# Nanobody replacements against a RanBP2-type domain-containing protein

The target was a RanBP2-type domain-containing protein from Gammaproteobacteria.

Target sequence: MKLIYSNENQFLVNNAKNILENHNIEVTLKNEFASGAAGVLAPIDTWVELWIINDIDEEKAETILAQALKQQGEHDWFCQQCQEQNDASFDSCWQCQTEKAS

Starting nanobody, numbered sequentially along the chain: EVQLLESGGGLVQAGDSLRLSCAASGRTFIIYAMGWFRQAPGKEREFVAAISTFGGSTYYADSVKGRFTISRDNAKNTVYLQMNSLKPEDTAIYYCAAQNILKPKKPFAEEAIDYWGQGTQVTVSS

The two are predicted to dock like this:
């Protein structure tokens, strides 16, 4: 199994899963375990990972996902700390490295 | 696997222009954001410019904004850096860099770059 796609936005990860499954690529979802869980549960963006089952599908999966991302367009975001515009694929600000999930 | 080969470096005078090219070989060029870093003698390698996979968004270090323009041609698997109004401070080895956009990494952090070119020397004399 290989990691093929990850994003802080679970909807994007689930969309990528559906796209690959529609192309008959076997995939599975994995969540990274959030460290630092305290006694108070708060909404924390967890990293959702999309993994391909068969390593030989890697190039095909990459091509399919790249073409799908091109067709769908993505929404850029602005860093709340430094106000820089960032590509939708970035999970942290390119300039100040502040994580997107604020 | 991706291999990156820079070209177009050289010796120029202050105020001149120079265009760097980076040819990528391998598969799936369109999943890589492409960028340029540079390293001056005795200094750490620093970010210069980057461009998104589909060429819609470009990013520049403050020291080069307004003078440098990054572009890419996905049909030719090539990224370019047009350097105008060159200064002696731009003297450095320029490296092409590729970062996979499908996996989470800090954008354009040196430790997060997946592939590096060998570098091309740019020397700007006063």
């Amino acid at each position: 199994m290989k990691l093929i796609y990850s994003n802080e936005n679970q909807f994007l990860v689930n969309n990528a899963k559906n796209i690959l499954e529609n192309h008959n690529i076997e995939v599975t979802l994995k969540n990274e375990f959030a460290s630092g869980a305290a006694g108070v549960l708060a909404p924390i963006d967890t990293w959702v990972e999309l993994w391909i089952i068969n390593d030989i599908d890697e190039e095909k999966a990459e091509t399919i996902l790249a073409q799908a991302l091109k067709q769908q367009g993505e929404h850029d975001w602005f860093c709340q700390q430094c106000q820089e515009q960032n590509d939708a694929s970035f999970d942290s600000c390119w300039q100040c490295q502040t994580e997107k999930a604020s | 696997e991706v291999q990156l080969l820079e070209s177009g470096g050289g010796l120029v005078q202050a105020g001149d222009s120079l265009r760097l090219s980076c040819a990528a070989s391998g598969r799936t060029f369109i999943i890589y954001a492409m960028g340029w870093f540079r390293q001056a003698p005795g200094k750490e390698r620093e970010f210069v410019a980057a461009i998104s996979t589909f060429g819609g968004s470009t990013y520049y270090a403050d020291s080069v904004k307004g003078r440098f323009t990054i572009s890419r041609d996905n049909a030719k698997n090539t990224v370019y850096l047009q350097m105008n109004s060159l200064k002696p401070e731009d003297t450095a080895i320029y490296y092409c860099a590729a970062q996979n956009i499908l996996k989470p990494k800090k954008p354009f952090a040196e430790e997060a770059i997946d592939y590096w070119g060998q570098g091309t020397q740019v020397t700007v004399s006063s």

All structures and effects on binding are computed, reflecting how a structure prediction model judged the interface, and none was measured.

## Trial 1: T28L/I31V/L102Y/K103I

T28L/I31V/L102Y/K103I scored below the parent sequence, here the starting nanobody. In CDR1, T28 and I31 had rested against target E62. In CDR3, K103 had touched target L3, while L102 lay against target Y5, E62 and L65 and made a backbone hydrogen bond with S6. The variant could not be placed reliably, leaving the cause unresolved.

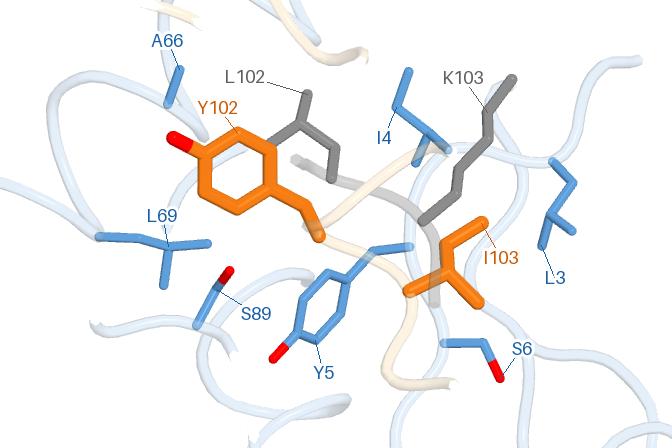
L102Y/K103I near target L3, Y5 and L69, with old side chains gray, new ones orange and target residues blue. Throughout, dashed lines are the polar contacts of just the one model drawn; only those that persist from model to model count as bonds in the text.

## Trial 2: S52E/L102H

The modelled interaction got weaker with S52E/L102H, and its geometry was uncertain. S52 in CDR2 had touched target D87, which might repel a glutamate. Histidine also brought polarity to the largely hydrophobic site of L102, so either replacement could have been responsible.

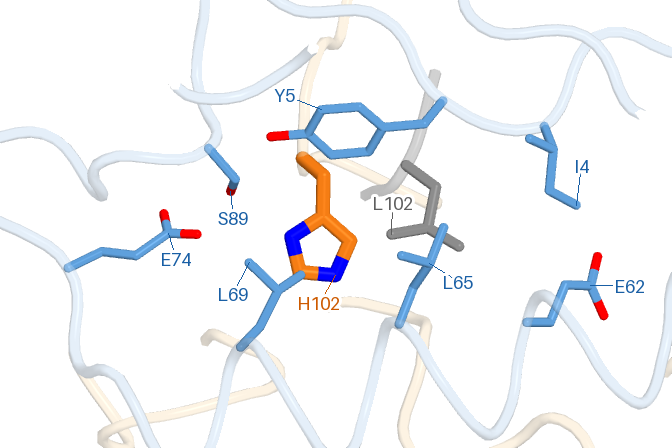
L102H overlaid on the earlier pose, near target Y5, E62 and L65.

## Trial 3: S57I/P104A

S57I/P104A scored about level with the parent sequence and was not kept. In CDR2, I57 traded serine's hydrogen bond to target D76 for simple contact with D76 and D87. In CDR3, A104 lost proline's contacts with target S6, W47 and D91, although binder K105 now reached W47. Neither original side chain appeared essential.

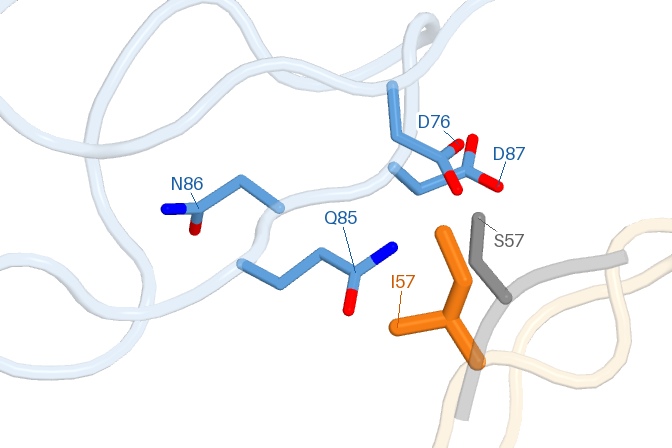
S57I beside target D76 and D87.

## Trial 4: R27H/I31E

With R27H/I31E, the design scored far below the parent sequence and had no dependable pose. R27 in CDR1 had formed a salt bridge with target E59, and I31 had touched target E62. Removing a positive charge and adding a negative one probably suited this acidic helix poorly.

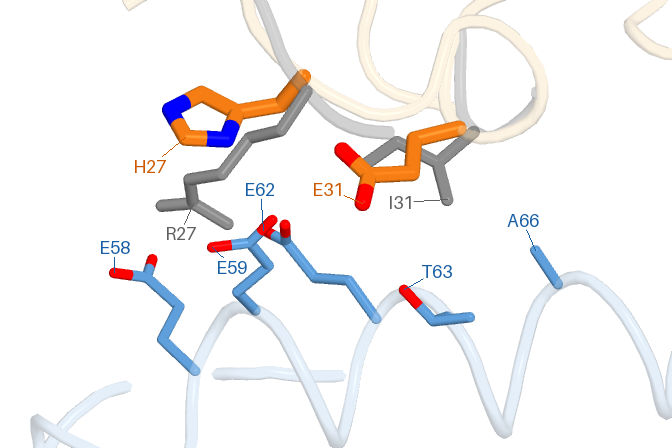
R27H/I31E overlaid on the earlier pose, near target E58, E59 and E62.

## Trial 5: N100A/K105H

N100A/K105H weakened the modelled interaction and left the binder's position unclear. Binder N100 had only grazed target E62, and K105 had no consistent partner, so the contacts did not explain the loss. An effect on the shape of CDR3 was possible.

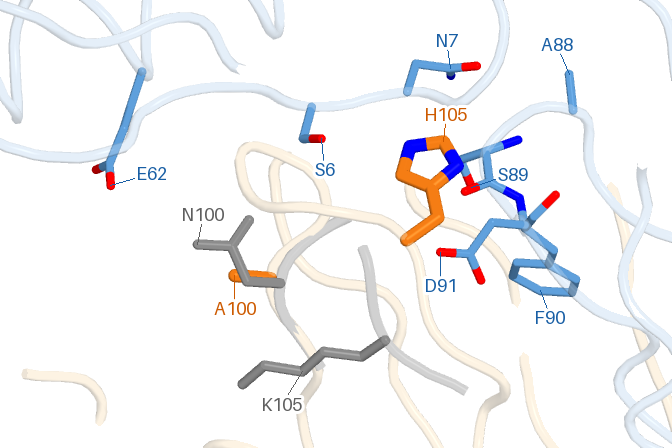
N100A/K105H overlaid on the earlier pose, near target N7, E62 and D91.

## Trial 6: F54L/P104K

The modelled interaction was essentially unchanged by F54L/P104K, and the parent sequence stayed. In CDR2, L54 kept phenylalanine's contact with target K70 but lost L69. K104 gave up proline's contacts with target S6, W47 and D91 and merely brushed I44, its charge finding no partner.

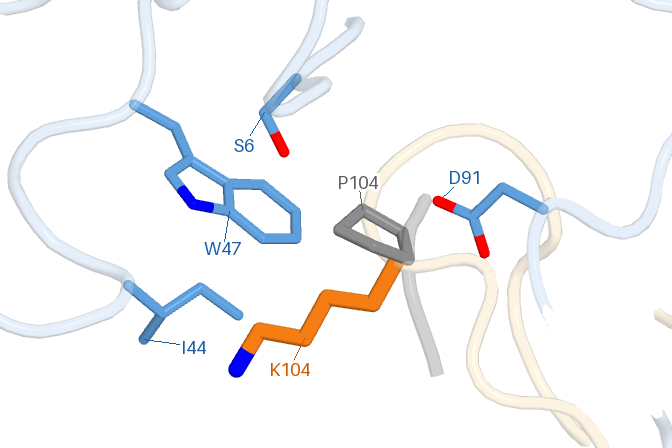
P104K with target S6, I44, W47 and D91.

## Trial 7: K103I/P104K

K103I/P104K scored above the parent sequence and replaced it. I103 still touched target L3, now with a fully hydrophobic side chain. K104 formed a salt bridge with target E8, hydrogen-bonded through its backbone to S6 and lay against N7, W47, S89 and D91, despite the like charge of target K100 nearby. Binder L102 also reached target L69, and the K106 backbone bonded to target D91.

Each replacement had appeared in an earlier combination without a gain. Isoleucine may have seated the loop so that lysine could reach E8, but neither was tested alone.

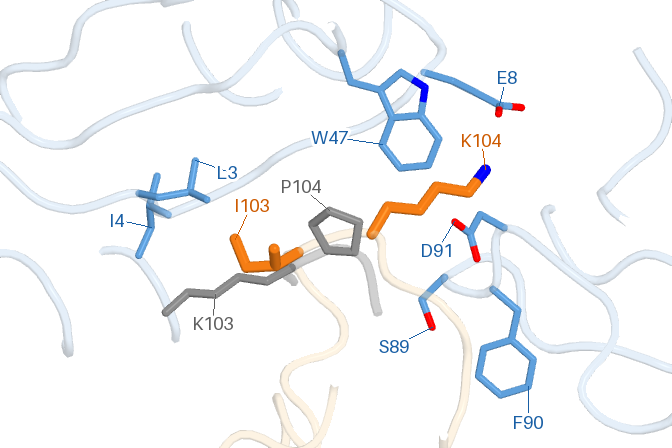
K103I/P104K near target L3, I4, E8 and W47.

## Trial 8: S52Q/L102R

S52Q/L102R made the modelled interaction much weaker, with no trustworthy placement. S52 had been only lightly in touch with target D87, whereas L102 had nestled among target Y5, E62, L65 and L69. Burying arginine there was a plausible cost, though glutamine may have contributed.

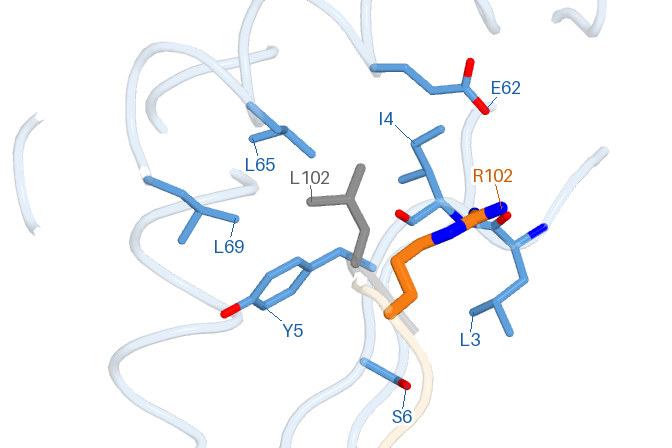
L102R overlaid on the earlier pose, near target Y5, L65 and L69.

## Trial 9: F54L/N100S/K106P/A112R

F54L/N100S/K106P/A112R scored well below the parent sequence. F54 had touched target K70, N100 had skimmed target E62, and the K106 backbone had bonded to target D91; A112 in CDR3 had no regular contact. With no reliable structure for the variant, the loss could not be assigned to any one replacement.

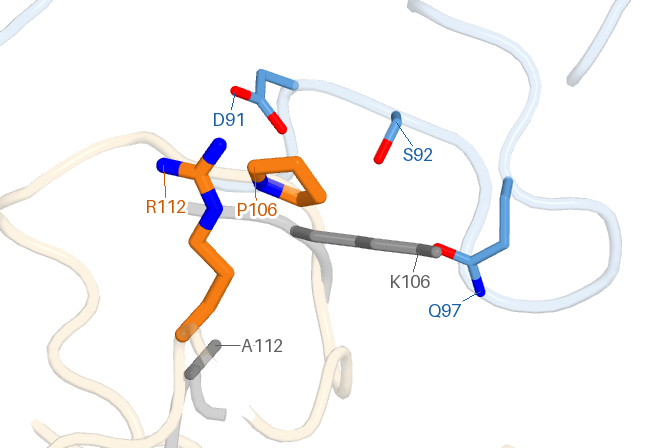
K106P/A112R with target D91, S92 and Q97.

## Trial 10: A33D/G55S/Q99K/K106P

The modelled interaction got stronger with A33D/G55S/Q99K/K106P, which became the parent sequence. Positions 33, 55 and 99 had previously made no lasting contact. In a shifted pose, D33 in CDR1 hydrogen-bonded to target S89 and touched F90, S55 in CDR2 bonded to target D87, and K99 in CDR3 formed a salt bridge with target D91. P106 rested on target W47 in place of lysine's backbone bond to D91.

Binder S52 also bonded to target D87, while L102 lost target L69 and P107 lost target F90. Complementing the polar, acidic target loop from D87 to D91 probably helped, although the credit belonged to the whole set.

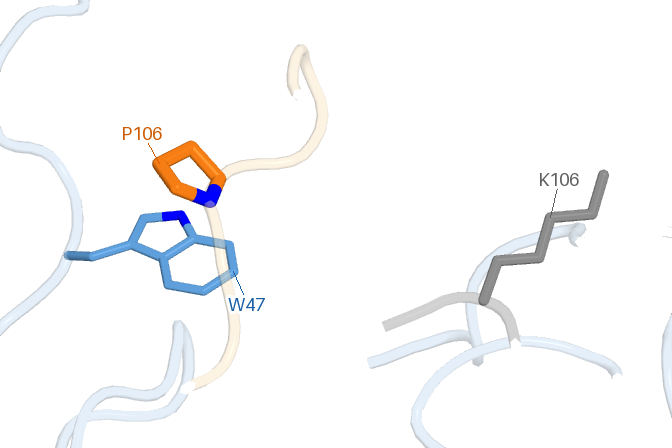
K106P beside target W47, with the old binder overlaid on the new pose.

## Trial 11: I103H

I103H alone scored far below the parent sequence. Isoleucine had lain against target L3 and I4, but histidine kept only L3. The pose moved, and although binder P107 gained target F90 and W94, D33 lost target S89 and F90 and K99 lost its salt bridge to target D91. An aliphatic side chain on this hydrophobic strand seemed to help hold the wider interface in place.

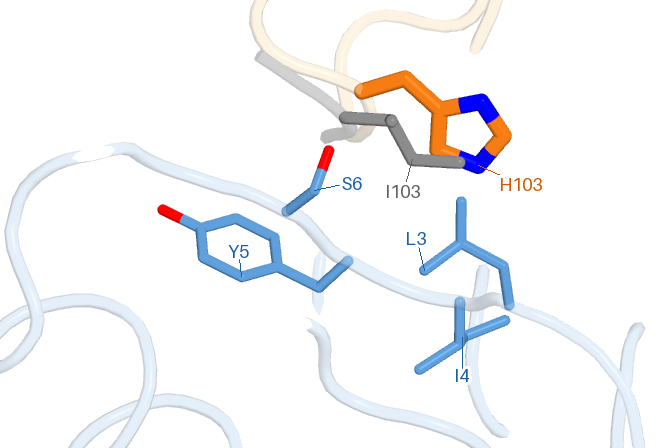
I103H beside target L3 and I4.

## Trial 12: R27H/I31Q/K104Y/P106K

A much weaker modelled interaction followed R27H/I31Q/K104Y/P106K, and no convincing pose emerged. The replacements removed the charges that paired R27 with target E58 and K104 with target E8. They also altered the residues touching target E62 (I31) and W47 (P106), so several losses may have added up.

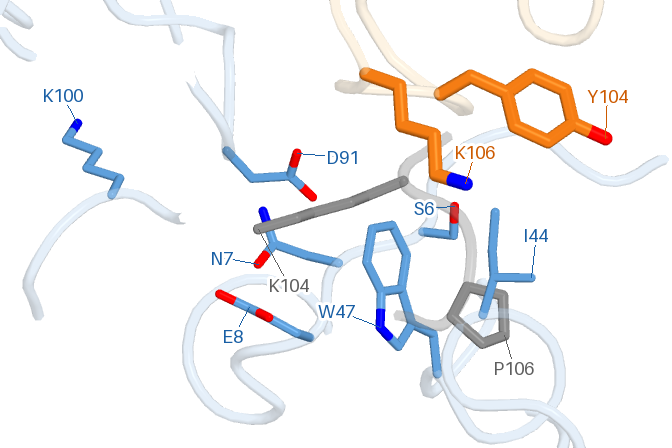
K104Y/P106K near target E8, W47 and D91.

## Trial 13: R27T

R27T scored about the same as the parent sequence and was not carried forward. Threonine gave up the salt bridge to target E58 and found no other partner. That bridge therefore looked dispensable, perhaps because exposed charge pairs gain little in water. Losing arginine was unlikely to explain trial 12 by itself.

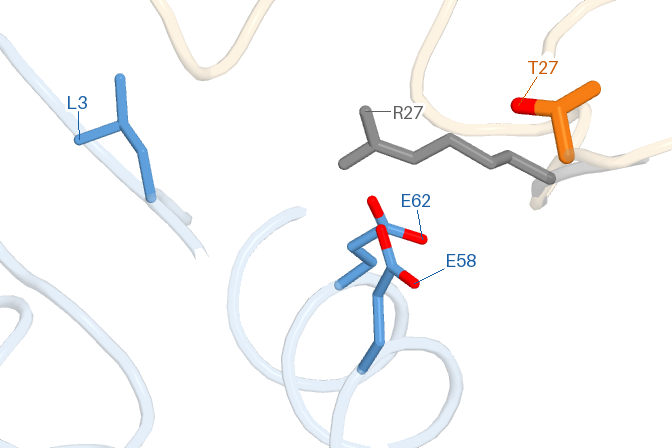
R27T near target E58 and E62.

## Trial 14: R27D/F54W/Y59R/K105F

R27D/F54W/Y59R/K105F sharply weakened the modelled interaction. D27 put a negative charge near target E58, E59 and E62. In CDR2, R59 kept target W94 but lost tyrosine's contacts with D87 and F90, including a hydrogen bond to the D87 backbone. W54 retained target L69, K70 and S89, while F105 lost a faint contact with target W47.

The pose shifted and binder K99 separated from target D91. Charge repulsion and the missing tyrosine were the likeliest causes, though neither was isolated.

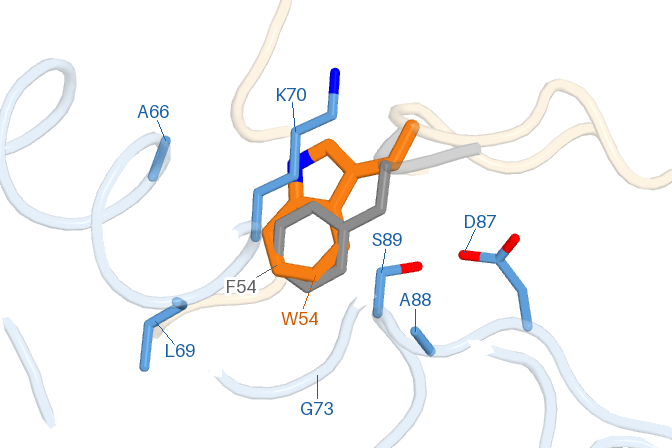
F54W near target L69, K70 and S89.

## Trial 15: T53G/L102I

T53G/L102I fell far below the parent sequence. I102 preserved the backbone bond to target S6 and the contacts with E62 and L65, but exchanged Y5 for L69. Binder K104 lost its salt bridge to target E8. Position 53 in CDR2 had no steady contact before or after. Isoleucine's branching close to the backbone may have disturbed CDR3, or glycine may have loosened CDR2.

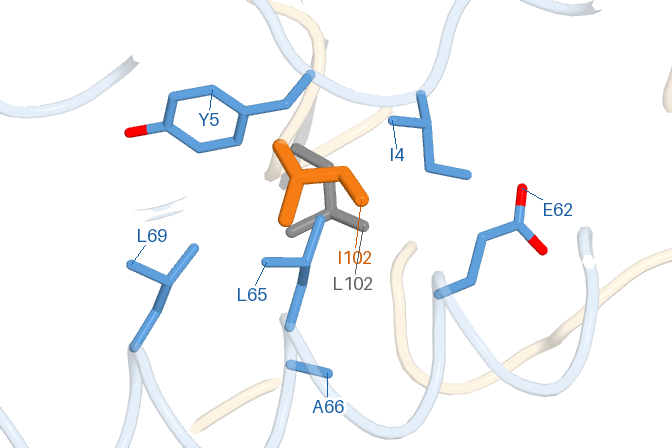
L102I among target Y5, E62, L65 and L69.

## Trial 16: T28A/F54K/S55V/Y59V

The modelled interaction was weaker for T28A/F54K/S55V/Y59V. Removing the hydroxyls at 28, 55 and 59 cost hydrogen bonds to target E62, the D87 side chain and the D87 backbone, respectively. V59 touched target F78 instead of F90 and W94, and K54 made only glancing contacts with target L69 and E74 to D76. In the altered pose, binder D33 and S52 lost their hydrogen bonds too, suggesting that these polar contacts supported one another.

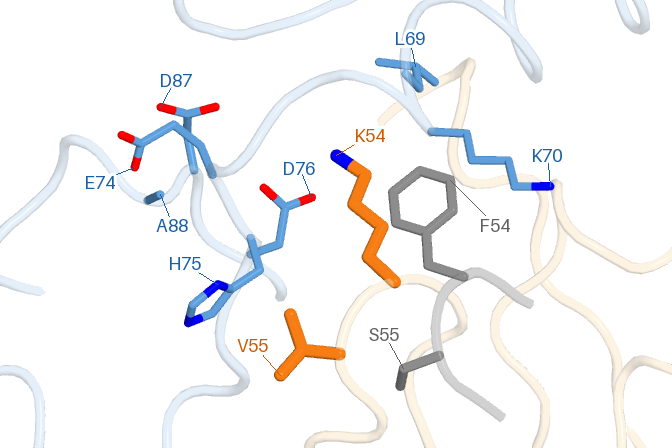
F54K/S55V near target L69, K70, D76 and D87.

## Trial 17: S52Q

On its own, S52Q scored below the parent sequence. Serine had hydrogen-bonded to target D87 and touched F90, whereas glutamine held neither. Binder F54 also lost target S89, and Y59 lost side-chain packing with target D87. The site apparently suited a short donor, consistent with the earlier losses involving glutamate or glutamine here.

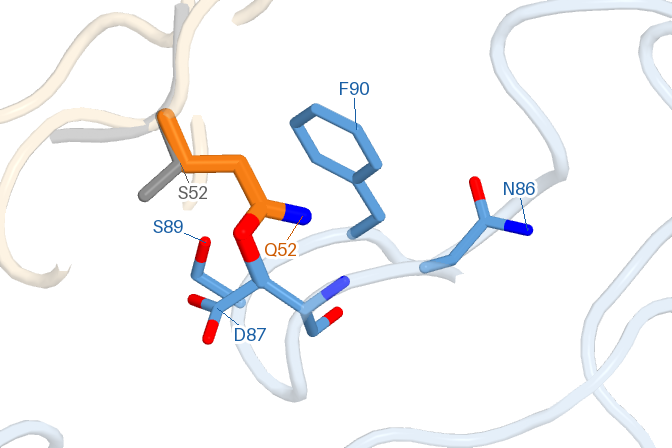
S52Q beside target D87 and F90.

## Trial 18: I31F/F54L/L102N/P107G

I31F/F54L/L102N/P107G left the modelled interaction far weaker and the pose unresolved. I31 had touched target E62, F54 target L69, K70 and S89, and P107 target W47. Asparagine was a poor chemical substitute for L102 against target Y5 and L65, and glycine could have slackened CDR3, but the effects were inseparable.

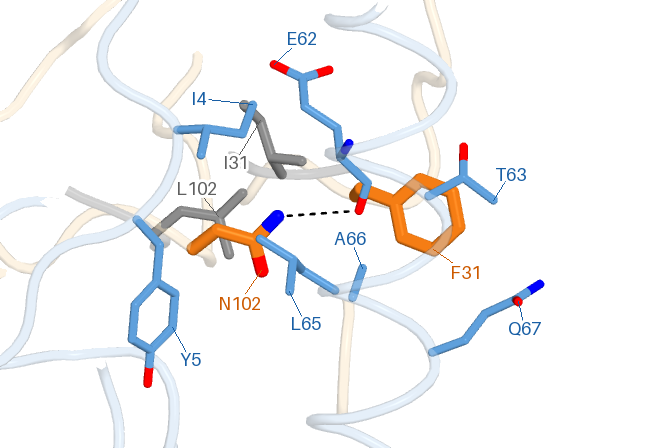
I31F/L102N near target Y5, E62 and L65.

## Trial 19: F54L

F54L by itself scored above the parent sequence and was kept. Leucine retained target L69 and K70 while releasing S89, and binder P106 gained target I44. The smaller side chain may have fitted the helix better in this pose, although the contacts offered only a partial explanation. Earlier combinations containing F54L had been neutral or much weaker, so their other replacements or different parent sequences probably mattered.

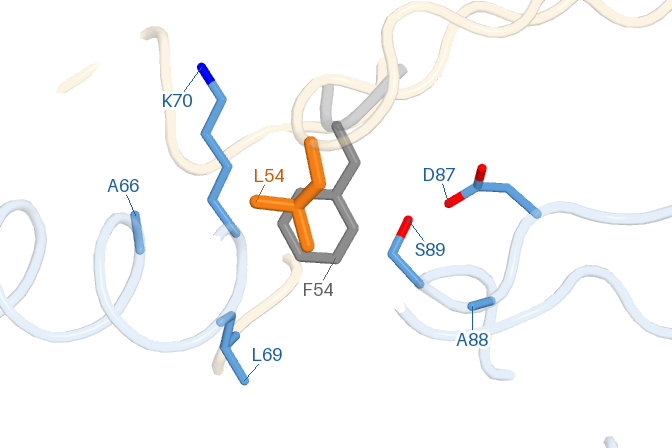
F54L beside target L69, K70 and S89.

## The final design

The best design carried A33D/F54L/G55S/Q99K/K103I/P104K/K106P. It scored far above the starting nanobody, and its interface was predicted with confidence.

Final sequence: EVQLLESGGGLVQAGDSLRLSCAASGRTFIIYDMGWFRQAPGKEREFVAAISTLSGSTYYADSVKGRFTISRDNAKNTVYLQMNSLKPEDTAIYYCAAKNILIKKPPFAEEAIDYWGQGTQVTVSS

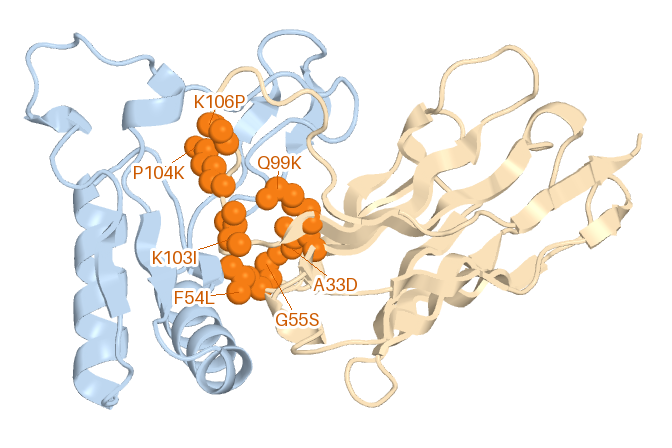
The final complex, with the target pale blue, the binder pale orange and side chains that differ from the start as orange spheres.

## What the predictions favored

Along the target's N-terminal strand and the adjoining helix, the predictions favored aliphatic CDR3 side chains: L102 against target Y5, E62 and L65, and I103 against target L3 and I4. Backbone bonds to target S6 accompanied them, with K104 reaching target E8 and P106 and P107 resting on target W47. Histidine at 103 was strongly disfavored, and every variant that replaced L102 scored lower, though always alongside other replacements.

At the target loop from D87 to D91, the favored design offered short hydrogen-bonding groups and a positive charge: S52 and S55 for target D87, D33 for target S89, and K99 for target D91. Binder Y59 bonded to target D87 and lay against F90, while framework F37 and F47 covered target W94. Longer side chains at 52 fared poorly, as did combinations that removed Y59.

On the target helix, the predictions preferred leucine to phenylalanine at binder position 54, against target L69 and K70, while T28 and I31 stayed on target E62. R27 could give way to threonine, but variants placing an acid at 27 or 31, near target E58, E59 and E62, scored far lower.